A patch of methionines, leucines and other greasy side chains, edged with charged ones, poses an awkward problem in recognition. Much of it is flexible and offers little directional bonding, yet a partner has to settle on it in a definite way. The site considered here, on an SRPBCC family protein from Bacillaceae, spreads such a patch over a helical stretch and the neighbouring strands and loops.

The target sequence is: MSHTVTIGAPIGFVFEQISTPSARESWTKEIEKIQYEQPAEEKKEGAAFVQVQKEGAMRTSFHGKNLSALEPSTYSYSLEGKAFKMIISYQLEDLQGETNVTQTYDVIYLSTMAKIMGRLSSKLTEKLALSLLQQLKKHCELALTKYKTD

The starting design, a 93-residue minibinder, is: SDMERRLKEAFMIYFGAALRVVNDLLKNPDFRKLFDKMRKDFERRYGKKPTVSEDEIVNFLREYEDEFKKFIRKHRDEYLPELSDEEFEELAS

Modelled complex:
């Protein structure tokens, strides 16, 4: 599935907020922690990490891997759970000082039960993916507002 | 309950589903009945264990695959109205 928003921030700034683990932790309310196996390599293609996600008191861990990192236009990674693998991709385009962000969210189901649950939850999953993209937009635009008032 | 919370956590780990998905399904009385059956079975098998391995969770949930297929057959129009008959049978077979 794919969604596009325009963010009122320069492309380099938006790319930094997507590609930096601490930034993703700050704008993605569902992320509790991103921990790279080799912290010095956290922006390299192929780098492996663990992502802990939180909803209420519940926590889930994913095995993550950086896939593409082509500054300032492309950033993607995979998250693998027990029954599914997600591939999240960002394509950025400069629009006269603003940034057009296309998020692609792909799920590979690793079992029949995962397919059943995935189809039962497809509308909610789409809503959550769009919410993620709106969180990025809000974060980037608020960060620039704070910069101007400082 | 603790067992209800542990089973919901197993759903999140295995399916990657947000807690909201599970809670939405629990509004359906037939799904609540299935979930309560699973919770009692989960408690019987693992209630005295301090930890349950990921493999044990996967195998436990897989044992209920046929009951999930029965659920989506009964509730197809509510949850899967956009699927063709071919797409649905591929999923539920």

All structures and effects on binding are computed predictions, not measurements. Each mutant changes the binder and is compared with the current lead, initially the starting design.

The first change is Phe15→Thr, in a binder loop where the ring lies against target Met113, Ala114 and Met117. Owing to this change, the complex is predicted to strengthen. Threonine keeps only the packing with Met117, so a small, partly polar side chain may simply fit this loop better than a bulky ring. The mutant becomes the current lead.

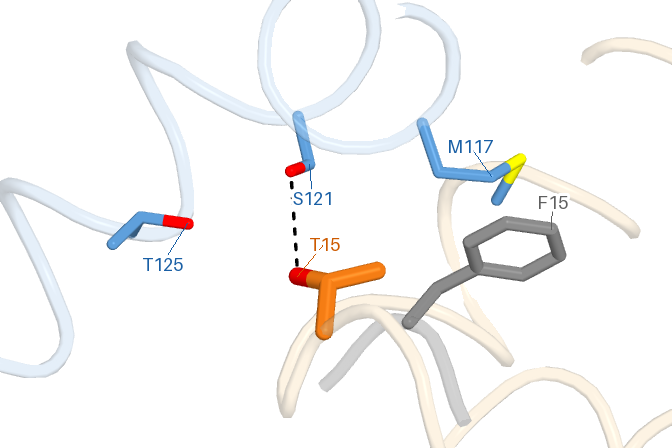
Phe15→Thr, with the old side chain (gray) overlaid on the new pose, the new one in orange, and target Met117, Ser121 and Thr125 in blue. The close-ups each come from a single predicted structure, whose polar contacts are dashed; the description keeps to bonds found in a majority of the models.

Phe68→Val comes paired with Leu80→Val. Phe68, in binder helix 4, rests on target Met113, Ile116 and Met117, while the loop residue Leu80 meets target Arg119. The computed verdict is far worse. Val80 still meets Arg119, but Val68 reaches only Met113, and binder Ile72 parts from Ile116. Lost nonpolar coverage is a likely cause, though the changes are not separated.

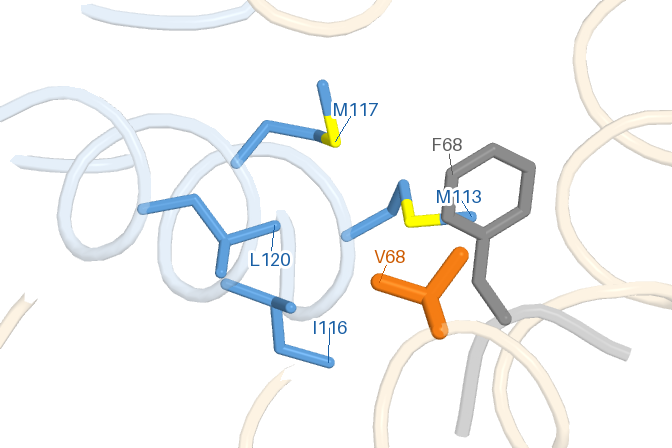
Phe68→Val beside target Met113, Ile116, Met117 and Leu120.

Arg20→Met and Glu65→Leu replace a helix 2 residue touching target Leu124 and a helix 4 residue touching target Thr112 and Met113. Against the current lead, the pair is predicted to make a poorer binder. Both new side chains keep the same partners, which leaves the decline without a direct explanation, although binder Tyr14 slips from target Ala83 and Met113 toward Lys82.

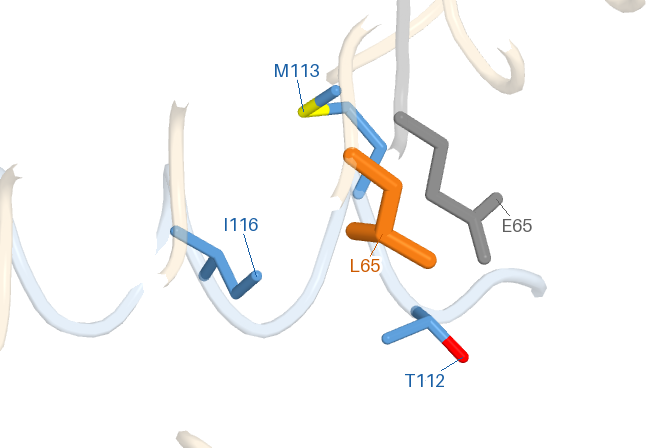
Glu65→Leu with target Thr112, Met113 and Ile116.

Phe68→Leu, made alone, removes the ring from target Met113, Ile116 and Met117. The model estimates that binding diminishes. Leucine holds Met113 and Ile116 but misses Met117, and the binder shifts on the target. Being nonpolar appears insufficient here, perhaps because a broad aromatic face suits methionine especially well.

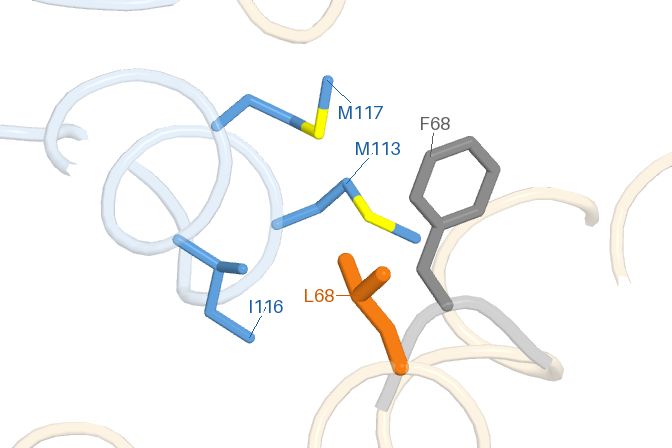
Phe68→Leu facing target Met113, Ile116 and Met117.

Glu9→Phe alters a helix 1 residue that only grazes target Ala57 and Met58. The predicted effect is unfavorable. The ring does settle against Met58, so the contacts do not explain the loss; glutamate may be better suited to the edge of the interface.

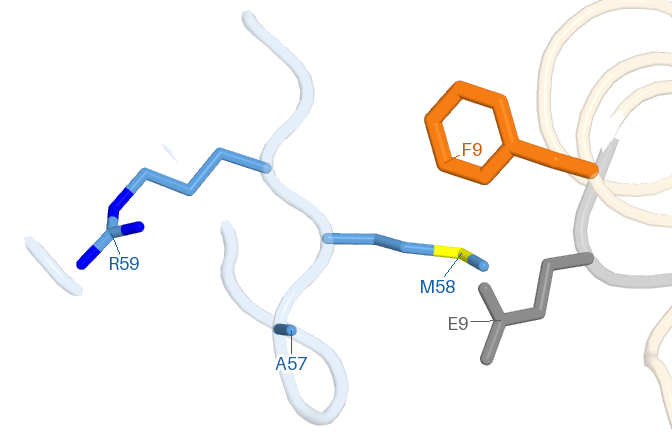
Glu9→Phe near target Ala57, Met58 and Arg59.

The next mutant combines Gly16→Val and Lys69→Ile. The loop glycine scarcely reaches target Glu55, and the helix 4 lysine leans on target Ile116. With these changes, the modelled complex strengthens. Val16 now meets target Phe84, Ile69 meets target Thr112, and binder Glu82 forms a salt bridge with target Arg119. Valine plausibly supplies a nonpolar surface that glycine lacks. Both changes pass into the current lead.

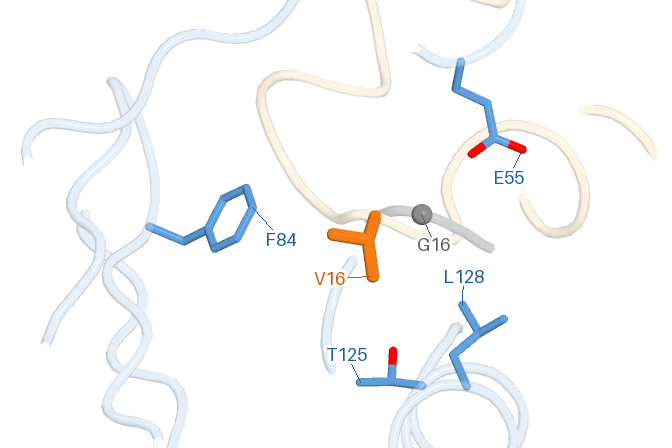
Gly16→Val among target Glu55, Phe84, Thr125 and Leu128.

Arg20→Glu is joined by Glu65→Val. In the current lead, Arg20 lies on target Leu124, while Glu65 touches target Met113 and hydrogen-bonds to its backbone. The prediction comes out better. Both positions keep their packing partners, the hydrogen bond goes, and binder Val16 gains target Leu128. A subtle reseating may be responsible, but neither change can be credited alone. Both are carried forward.

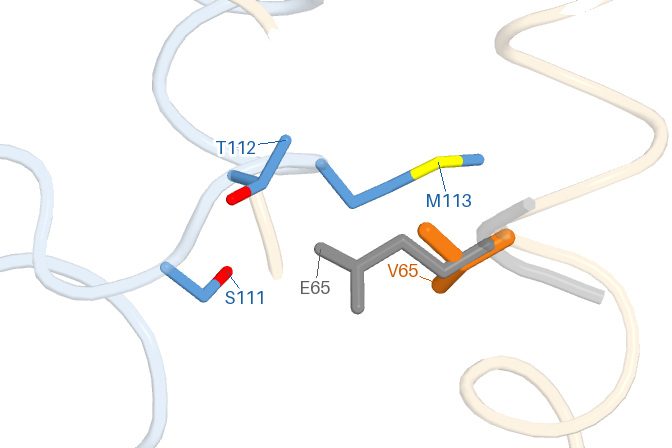
Glu65→Val next to target Ser111, Thr112 and Met113.

Phe68→Tyr adds a hydroxyl to the ring covering target Met113, Ile116 and Met117, while Ala92→Ile enlarges a helix 5 residue skimming target Thr112 and Ile116. Relative to the current lead, this is expected to be a far poorer binder. Ile92 gains Ile116, but Tyr68 retains only Met113. The hydroxyl may be costly to bury among side chains that are poor hydrogen-bond partners.

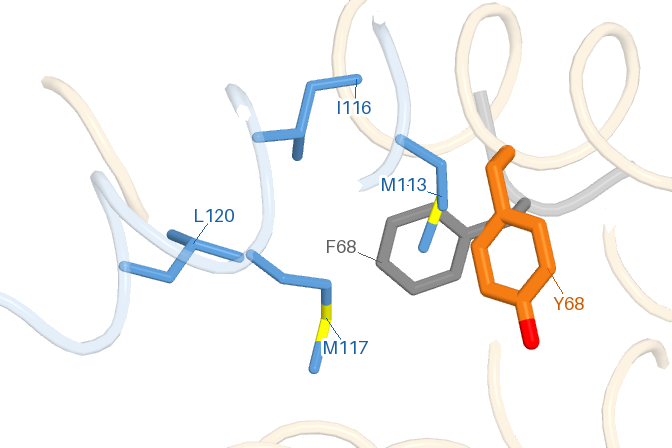
Phe68→Tyr with target Met113, Ile116, Met117 and Leu120.

Phe68→Tyr, on that same patch, next accompanies Ala18→Leu, at a helix 2 position in faint contact with target Met117. By the model's estimate, binding falls steeply. Here tyrosine keeps the ring's partners and Leu18 reaches target Leu128, though binder Ala17 and Val21 lose target Leu124 and Met117, respectively. The shared hydroxyl is the natural suspect, but it is never tested alone.

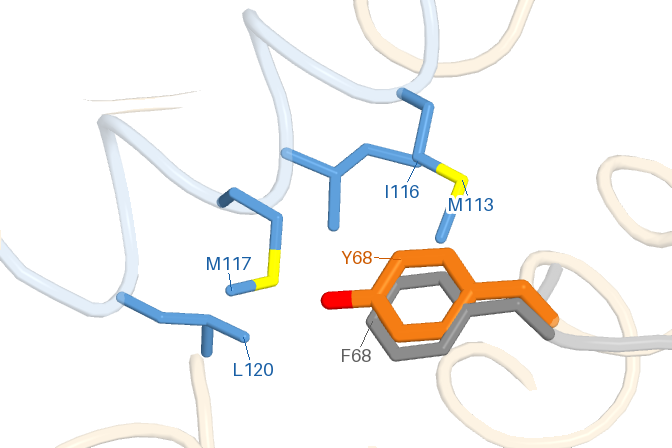
Phe68→Tyr in this pairing, against target Met113, Ile116, Met117 and Leu120.

Ile69→Lys restores the starting residue where isoleucine now only brushes target Thr112 and Ile116. The computed effect on binding is unfavorable. Lysine's contact is equally faint, so direct packing does not explain the preference. Isoleucine may help seat the binder, since with lysine binder Phe11 loses target Met113 and binder Val21 loses target Met117.

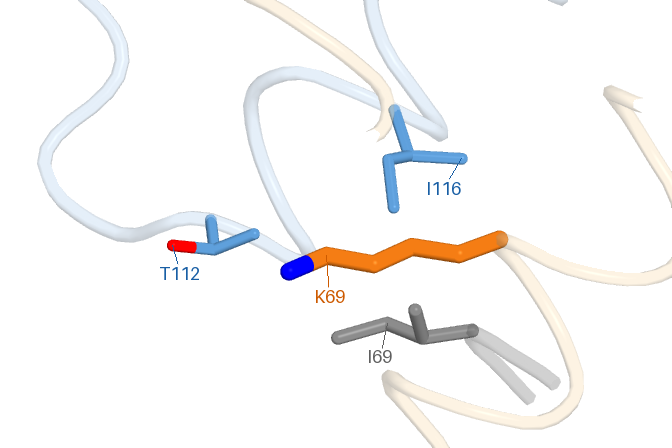
Ile69→Lys near target Thr112 and Ile116.

Val16→Trp and Ala92→Tyr enlarge a residue resting on target Phe84 and Leu128 and another at the fringe of target Thr112 and Ile116. Owing to the pair, the complex is predicted to weaken greatly. Trp16 adds target Met86 and Leu132 and Tyr92 remains marginal, but binder Glu82 loses its salt bridge to target Arg119. The added bulk may disturb the fit elsewhere.

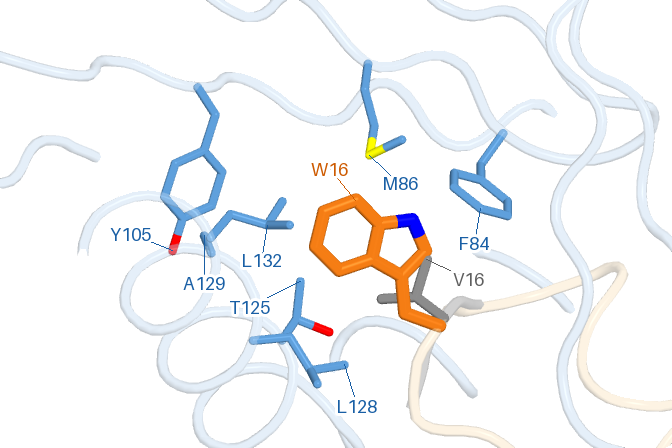
Val16→Trp among target Phe84, Met86, Leu128 and Leu132.

Phe68→Ala trims the side chain spanning target Met113, Ile116 and Met117 to a methyl group. The predicted result is far worse. Alanine touches only Met113, and even binder Val16 leaves target Phe84. This single change suggests that the ring anchors the wider interface.

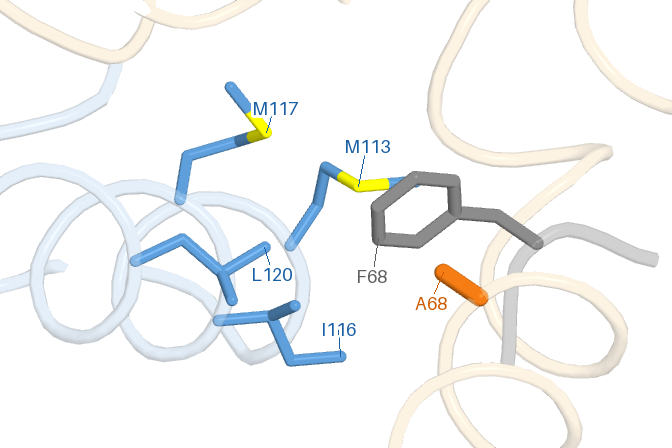
Phe68→Ala opposite target Met113, Ile116, Met117 and Leu120.

Val16→Gly and Val65→Glu restore starting residues where the first valine contacts target Phe84 and Leu128 and the second target Met113. Compared with the current lead, the mutant is predicted to bind less well. Glu65 hydrogen-bonds to the backbone of target Thr112 and Met113, but Gly16 hardly reaches Phe84. The new polar bonds apparently fail to repay the lost packing.

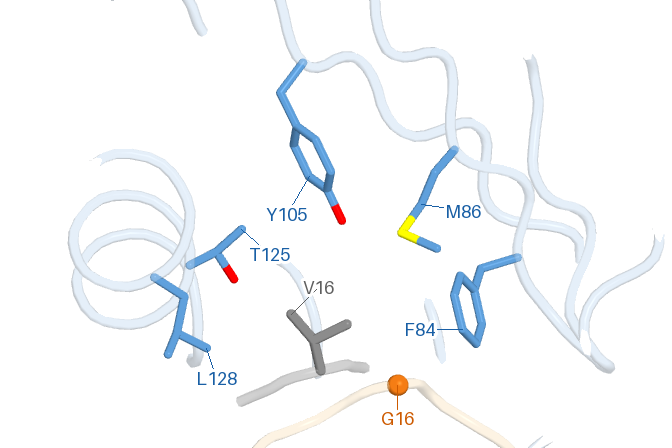
Val16→Gly with target Phe84, Met86 and Leu128.

Phe11→Met replaces a helix 1 ring lying across target Met113 and Met117. The model estimates reduced binding. Methionine retains only Met117, suggesting that a flexible chain bridges these residues less well than a rigid ring.

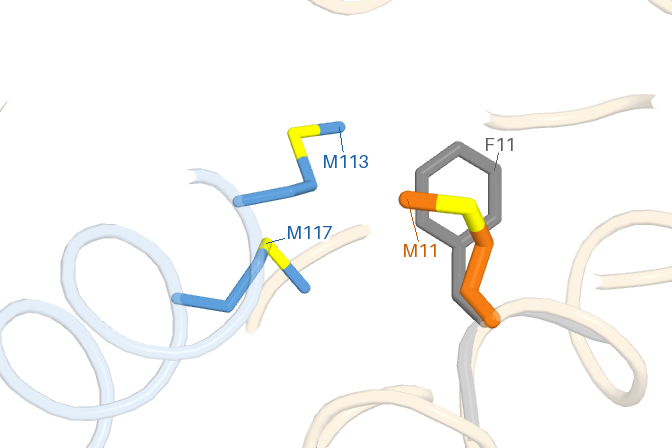
Phe11→Met beside target Met113 and Met117.

Ile13→Lys and Ile72→Trp alter a helix 1 contact with target Lys82 and a helix 4 contact with target Ile116. The expected effect is strongly unfavorable. Lys13 turns to target Met58 and Trp72 spreads over target Ile116, Met117 and Leu120, while binder Phe11 and Tyr14 lose target Met113 and Met117, respectively. Tryptophan may crowd its neighbours, or Lys82 may repel the new lysine.

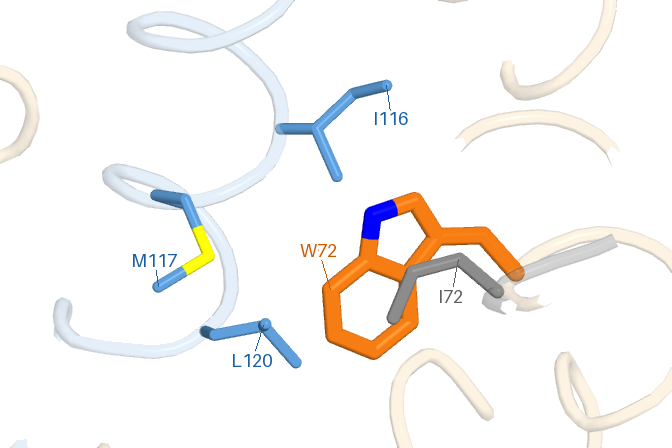
Ile72→Trp against target Ile116, Met117 and Leu120.

Val16→Lys and Val21→Thr replace the loop valine on target Phe84 and Leu128 and the helix 2 valine on target Met117, Leu120 and Ser121. With both changes, the complex is predicted to hold about as before. Thr21 keeps its partners, while Lys16 lies along target Phe84 and Met86 and forms salt bridges with target Glu30 and Glu55. Pairing the charge probably offsets the cost of placing it there. The current lead stands.

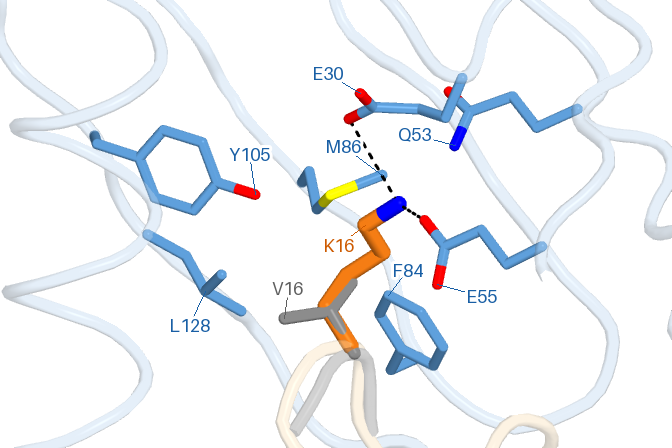
Val16→Lys among target Glu30, Glu55, Phe84 and Met86.

The best design overall carries Phe15→Thr, Gly16→Val, Arg20→Glu, Glu65→Val and Lys69→Ile. It is predicted to bind far better than the start, with a confidently modelled interface.

Its sequence is: SDMERRLKEAFMIYTVAALEVVNDLLKNPDFRKLFDKMRKDFERRYGKKPTVSEDEIVNFLREYVDEFIKFIRKHRDEYLPELSDEEFEELAS

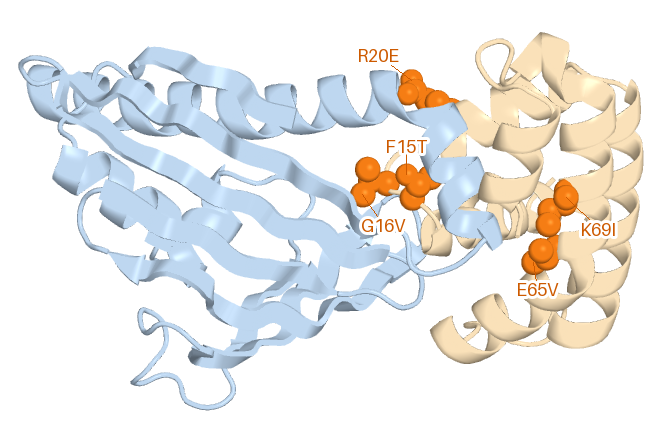
The whole final complex, with the target pale blue, the binder pale orange, and side chains that differ from the start as orange spheres.

For this target, the predictions favor phenylalanine at binder positions 68 and 11, together covering target Met113, Ile116 and Met117. In the binder loop, they favor a small polar residue at 15, where threonine hydrogen-bonds to target Tyr109 and Ser121 in the final model. Position 16 suits a modest side chain reaching target Phe84: valine serves, and lysine is tolerated alongside binder Thr21. Isoleucine is preferred to lysine at binder position 69, and Glu20 with Val65 is favored as a pair. Around this core, binder Asp55 and Glu82 pair with target Lys82 and Arg119, and binder Glu9 bonds to the backbone of target Ala57.

The predictions disfavor shrinking binder Phe68 or placing phenylalanine at 9 or 15. On the evidence of paired changes only, they also disfavor tyrosine at 68 and tryptophan at 16 or 72. Extra local contact appears to be worth little here when it unsettles the rest of the interface.